# Designing a minibinder for an SRPBCC family protein

The target is an SRPBCC family protein from Alphaproteobacteria, possibly a single domain of it. Its site combines a helical surface with neighbouring loop and strand residues.

Target sequence: MTDAIQKTIEIKAPVERVWGALTDHEEFGAWFRVRLDGPFVVGGMSRGRMTYPGYENYPWDARVLVMDAPRLFAFEWPHIEAPDEDPDRAAWTRVEFRLEPTPAGTRLTVTESGFDALPPDRRVEFMRRNEGGWAIQLENIKAHVAG

Starting binder, 94 residues: GSASLIKKLEEAFEKVMRPFEKLEALEDKGDKGDAKKRRKLRDEFWDALMEFVAAFERVMDDDDVSDEDEAYAAELFDRATDMMFPIIFAMRNQ

Co-folded model of the target and the binder:
Amino acid sequence: MTDAIQKTIEIKAPVERVWGALTDHEEFGAWFRVRLDGPFVVGGMSRGRMTYPGYENYPWDARVLVMDAPRLFAFEWPHIEAPDEDPDRAAWTRVEFRLEPTPAGTRLTVTESGFDALPPDRRVEFMRRNEGGWAIQLENIKAHVAG
Amino acid sequence: GSASLIKKLEEAFEKVMRPFEKLEALEDKGDKGDAKKRRKLRDEFWDALMEFVAAFERVMDDDDVSDEDEAYAAELFDRATDMMFPIIFAMRNQ
């Protein structure tokens, strides 16, 4: 049927506030738990390291694809298994954040797609993991914006 | 009403904690000889986690839930996800 994850959450905040939480690299890092080396630049690589204790040697790498303020932020990122693995040899998926204003605030939809590049057995497992991860991270974004 | 939603949230939390603690124990030992047991526990964990997040969202989206109950639910969610982060992250980025 689908090789994409899609999750939607309603946030009681203006679309510009939610956009800032997604696209300011320090705010993104706060809710995602990553230290980013610098701002997101369309067409460039975003790099950093995870901030959770014990995971500091795991890299963040993402190619920034779209920053259409305030409605669409997209990047692609590799699925690597070890911190020294070559990301150019990994499967990459696309992550999209779409923001729609609502009378009560913002509807935020995350879509991750491109899992068909993974072997079928690994695809199902990775999609379940990322589905759980996005369910949690959408709540983290919502809480970050509220606080 | 809101007492029912909080009770369901607490029940969902307990359901996720059972497979989580077993997975954590297996990772502490570093024993790779139980691949089928790990796979079953992971499936149980992910299913329970999705139910827990759904239960949390029901509390936070209900207009009749008190501020105190929302604060309690948020605290429980933060503690649970901080506790589980190593397993969620390791599974996601392996």

All structures and outcomes are computed by comparing modelled interfaces, not measured. Each trial modifies the reference, the best design so far. Replaced residues belong to the binder, and their contact partners to the target.

## p.Asp82Asn

Asp82, in helix 3, forms a salt bridge with Arg33 and a backbone hydrogen bond with Tyr52. Does p.Asp82Asn retain, exceed or fall short of the reference's binding?

Prediction: It retains it. Neutral Asn82 simply rests against Tyr52, while binder Asp78 takes up Arg33, perhaps compensating. The reference stays.

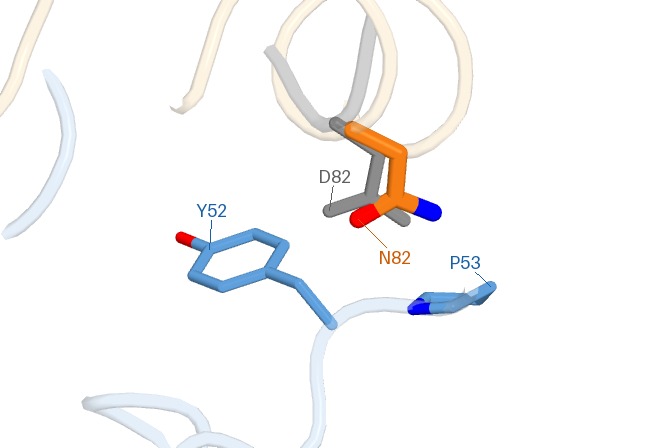
p.Asp82Asn beside target Tyr52 and Pro53, with the old side chain gray, the new one orange and target residues blue. These views use one predicted model apiece and draw its polar contacts as dashes; some don't hold up in repeat predictions, and the text doesn't count them.

## p.Met91Gln

Met91, in the loop after helix 3, lies against Arg129. Tighter or looser binding after p.Met91Gln?

Prediction: Neither, really. Gln91 hydrogen-bonds to His79 and pairs backbones with Ile80, apparently an even trade for the lost packing. The replacement is not kept.

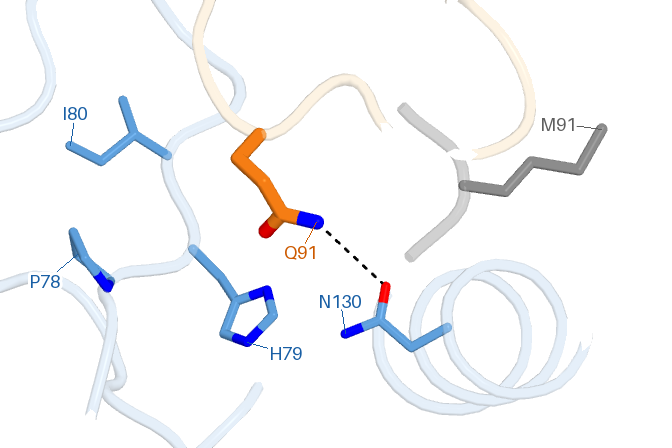
p.Met91Gln with target Pro78, His79, Ile80 and Asn130.

## p.Trp46Tyr + p.Val53Trp + p.Phe89Gln

In helix 2, Trp46 covers Arg128, Arg129 and Gly132, and Val53 meets Ala135. Phe89, in helix 3, grazes Tyr58. Do these replacements improve binding?

Prediction: No, it binds far worse, and no reliable pose emerges. Shrinking the ring at 46 or crowding Ala135 with tryptophan could spoil the fit, but neither is tested alone.

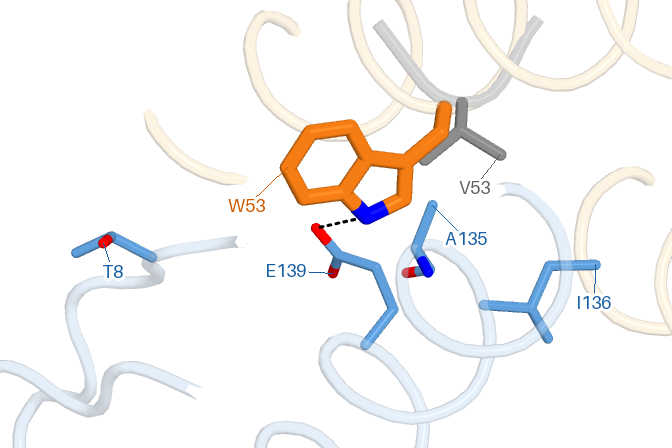
p.Val53Trp with target Ala135, Ile136 and Glu139.

## p.Phe56Gln + p.Glu57Leu + p.Asp61Gly

Along helix 2, Phe56 leans on Glu139, Glu57 sits near that same negative charge, and Asp61 pairs with Lys142. Is this variant an improvement or a regression in binding?

Prediction: A large regression, leaving the binder's placement uncertain. Losing an aromatic contact and a salt bridge, with glycine loosening the helix, may outweigh any relief from charge repulsion.

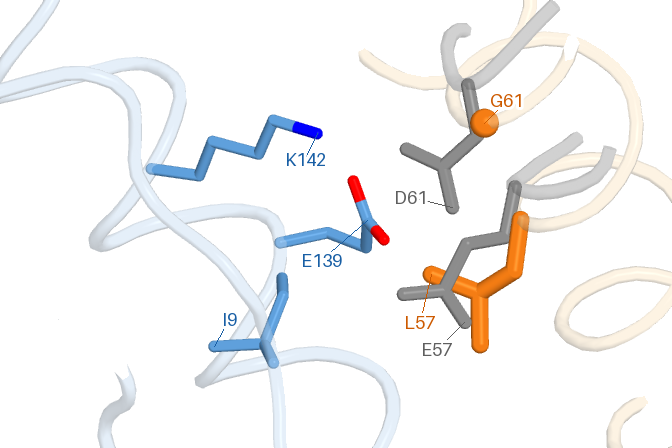
p.Glu57Leu and p.Asp61Gly with target Ile9, Glu139 and Lys142.

## p.Asp47Arg + p.Phe77Ala + p.Phe85Asn

Asp47, in helix 2, pairs with Arg128. In helix 3, Phe77 covers Ile136 and Glu139, and Phe85 meets Tyr52. Is binding better, worse or the same?

Prediction: Worse. Arg47 puts a positive charge beside Arg128, and Ala77 hardly reaches Ile136. Asn85 finds Met50 and hydrogen-bonds to the Phe32 backbone, probably too little to offset the repulsion and lost packing.

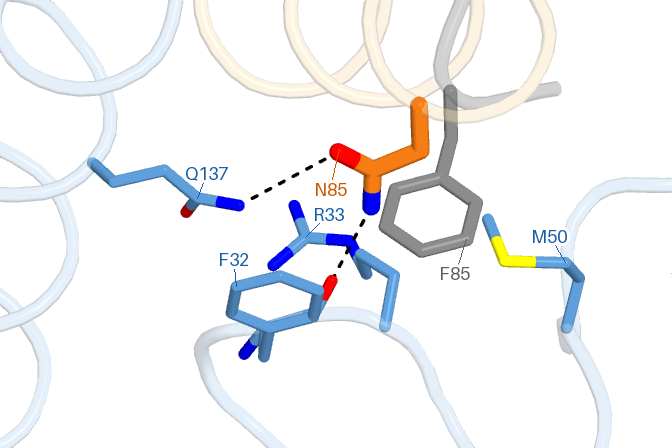
p.Phe85Asn with target Phe32, Arg33, Met50 and Gln137.

## p.Asp82Glu + p.Met91Ile + p.Arg92Ser

Asp82 engages Arg33 and Tyr52, and Met91 touches Arg129. Arg92, also in the terminal loop, lies on Trp77 and hydrogen-bonds to Asn130. Does this combination hurt or help binding?

Prediction: Neither. Glu82 rests on Tyr52, Ile91 has no lasting partner, and Ser92 only brushes Phe126 and Arg129. The original contacts seem dispensable here. The starting design remains the reference.

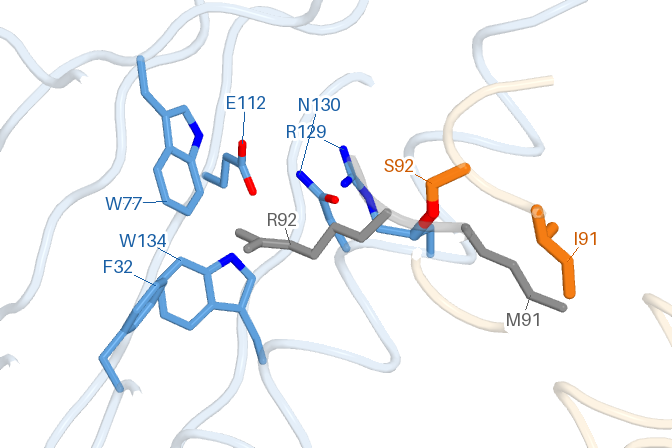
p.Met91Ile and p.Arg92Ser with target Trp77, Arg129 and Asn130.

## p.Phe85Val + p.Gln94Asn

Phe85 sits against Tyr52, while Gln94, the last residue, skims Ile80, Glu81 and Arg129. Does this pair retain, exceed or fall short of the reference's binding?

Prediction: It far exceeds it and becomes the reference. Val85 contacts Tyr52 and Tyr55, while Asn94 just grazes Glu81. The binder shifts, bringing its Met84 onto Ile136, Ile88 onto Arg129 and Met91 onto Glu125, although its Asp82 gives up Arg33 and the Tyr52 hydrogen bond. The smaller valine may let helix 3 settle better, but the two replacements cannot be separated.

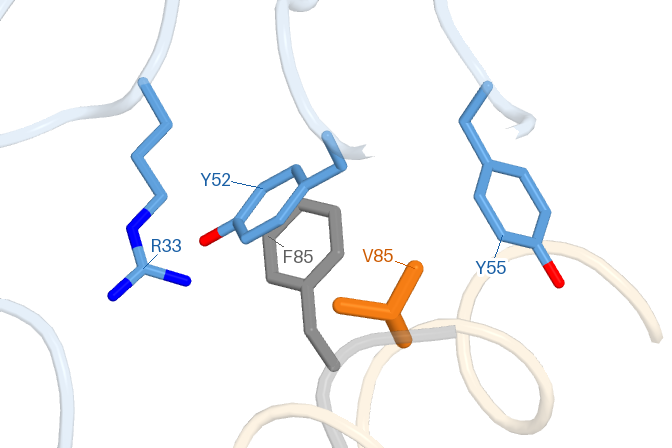
p.Phe85Val with target Arg33, Tyr52 and Tyr55.

## p.Met50Asp + p.Glu57Asp + p.Phe77Tyr

Binder Met50, in helix 2, touches Lys7, Glu131 and Ala135. Glu57 pairs with Lys142 near Glu139, and Phe77 covers Ile136 and Glu139. Tighter or looser binding after these replacements?

Prediction: Much looser. Asp50 forms a salt bridge with Lys7, Asp57 keeps Lys142, and Tyr77 hydrogen-bonds to Asn140 and the Ile136 backbone. However, the packing gained by binder Met84, Ile88 and Met91 disappears. The new polar bonds seem a poor exchange for nonpolar contact.

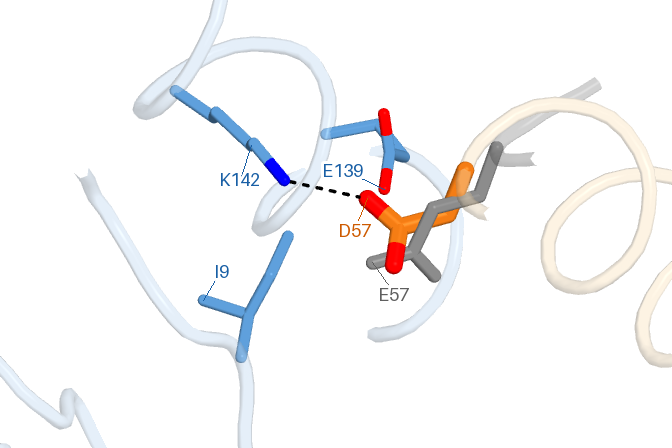
p.Glu57Asp with target Ile9, Glu139 and Lys142.

## p.Phe89Tyr

Phe89 now lies against Tyr55 and Tyr58. Does p.Phe89Tyr make the binder bind better?

Prediction: Yes, binding goes up, and this becomes the reference. Tyr89 keeps both aromatic partners, and binder Asp82 gains a hydrogen bond to Tyr52. The added hydroxyl has no evident partner, so the benefit may be indirect.

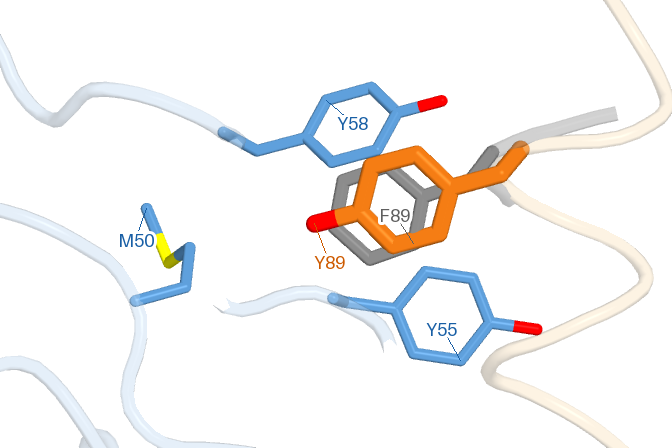
p.Phe89Tyr with target Met50, Tyr55 and Tyr58.

## p.Leu49His + p.Val85Ile + p.Tyr89His

Leu49, in helix 2, covers Gly132 and Ile136. Val85 and Tyr89 nestle against the loop carrying Tyr52, Tyr55 and Tyr58. For binding, is this an improvement or a regression?

Prediction: A large regression, with no trustworthy pose. Polar histidines may suit these largely nonpolar patches poorly, and isoleucine adds bulk at 85. The individual effects are unknown.

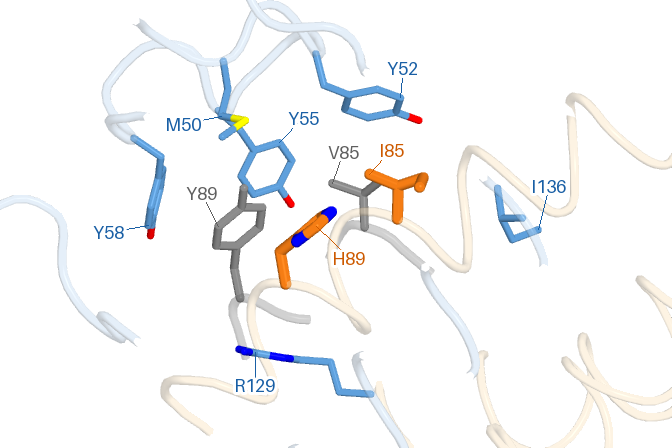
p.Val85Ile and p.Tyr89His, overlaid on the reference pose, with target Tyr52, Tyr55 and Tyr58.

## p.Met50Leu + p.Asp78Glu + p.Pro86Arg

Binder Met50 touches Glu131 and Ala135. In helix 3, Asp78 has no stable partner and Pro86 grazes Tyr55. Is this variant's binding better, worse or the same?

Prediction: Better, and all three replacements enter the reference. Leu50 rests on Glu131, while Glu78 and Arg86 only brush Tyr52 and Tyr55, respectively. Elsewhere, binder Val53 reaches Glu139, Glu57 regains Lys142, and Tyr89 makes a backbone hydrogen bond with Tyr58. Removing proline may steady helix 3, though no replacement can be credited alone.

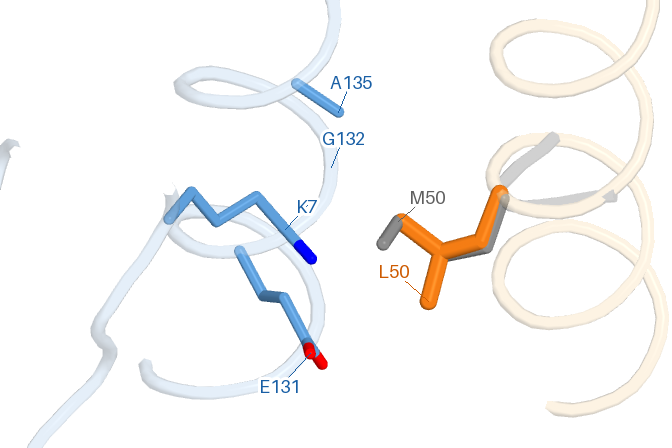
p.Met50Leu with target Lys7, Glu131, Gly132 and Ala135.

## p.Leu50Tyr + p.Asp82Gln + p.Arg86Val

Leu50 meets Glu131, Asp82 hydrogen-bonds with Tyr52, and Arg86 skims Tyr55. Do these replacements hurt or help binding?

Prediction: They hurt. Tyr50 and Gln82 hold no lasting contacts, Val86 still only skims Tyr55, and binder Thr81 leaves Tyr52. The reduced contact on both helices probably accounts for the decline.

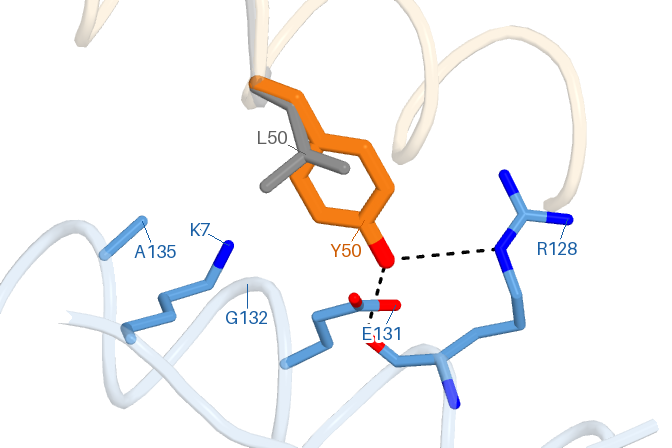
p.Leu50Tyr with target Lys7, Arg128, Glu131 and Ala135.

## p.Tyr89Phe

Tyr89 lies against Tyr55 and Tyr58, with a backbone hydrogen bond to the latter. Does p.Tyr89Phe retain, exceed or fall short of the reference's binding?

Prediction: It retains it. Phe89 preserves these contacts, and binder Ala90 adds one with Tyr55. The hydroxyl appears unnecessary in this background, despite its earlier benefit. The reference keeps tyrosine.

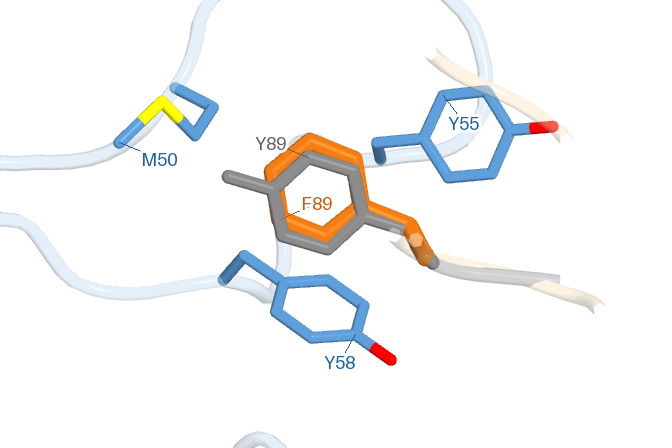
p.Tyr89Phe with target Met50, Tyr55 and Tyr58.

## p.Leu50Arg + p.Phe77Arg + p.Arg86Tyr

Leu50 touches Glu131, Phe77 covers Ile136 and Glu139, and Arg86 brushes Tyr55. Tighter or looser binding after these replacements?

Prediction: Looser. Arg77 keeps the old partners and hydrogen-bonds to Asn140, while Tyr86 meets Tyr52 and Tyr55. Arg50 still touches Glu131 but approaches the positive Arg128. The pose shifts, and binder Arg42, Asp43 and Trp46 lose contacts, suggesting that helix 3 gains at the expense of helix 2.

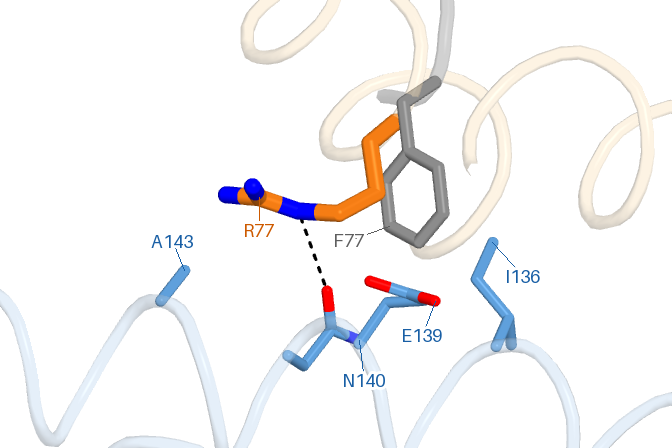
p.Phe77Arg with target Ile136, Glu139 and Asn140.

## p.Met84Phe

Met84, in helix 3, sits over Gly133 and Ile136. Does p.Met84Phe improve binding?

Prediction: No, binding stays about the same. The ring also reaches Arg129 and Gly132, but binder Trp46 loses Gly132 and Val53 loses Ile136. The extra bulk seems merely to redistribute contact, and Met84 stays.

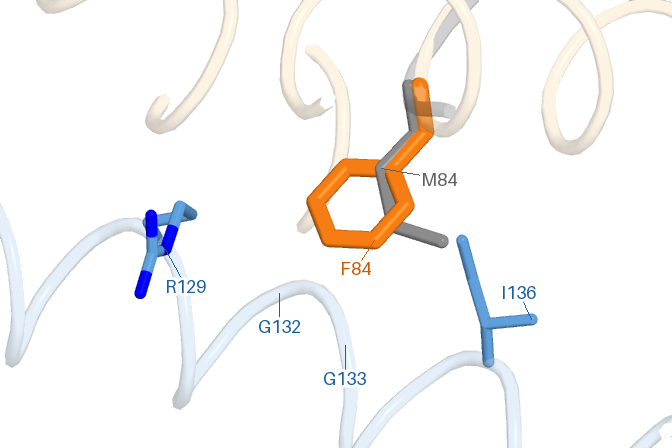
p.Met84Phe with target Arg129, Gly132, Gly133 and Ile136.

## What the predictions favor

The best design carries p.Met50Leu + p.Asp78Glu + p.Phe85Val + p.Pro86Arg + p.Phe89Tyr + p.Gln94Asn. It has a confidently modelled interface and is predicted to bind far better than the start.

Final sequence: GSASLIKKLEEAFEKVMRPFEKLEALEDKGDKGDAKKRRKLRDEFWDALLEFVAAFERVMDDDDVSDEDEAYAAELFERATDMMVRIIYAMRNN

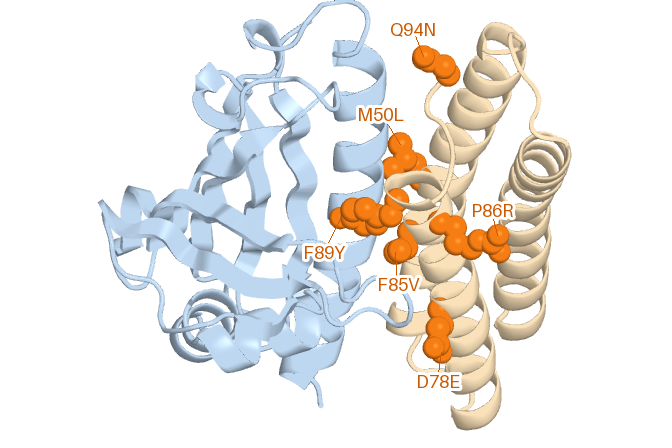
The final complex, with the target pale blue, the binder pale orange and side chains that differ from the start as orange spheres.

The predictions favor nonpolar coverage of the target's helical surface around Gly132, Ala135 and Ile136, supplied by binder Trp46, Leu49, Val53, Phe77 and Met84, with Phe56 and Ile88 alongside and leucine at 50. Against the target's tyrosine loop, they favor compact valine at binder position 85 and tyrosine or phenylalanine at 89, with Asp82 hydrogen-bonding to Tyr52.

Complementary charges line the edges: binder Arg42 meets target Glu125, Asp47 meets Arg128, and Glu57 and Asp61 meet Lys142. The binder's terminal loop appears tolerant at 91 and 92.

Although the evidence comes from combined replacements, the predictions argue against positive charge near target Arg128, extra bulk at binder position 53, and trading nonpolar packing for polar groups, even when new hydrogen bonds form.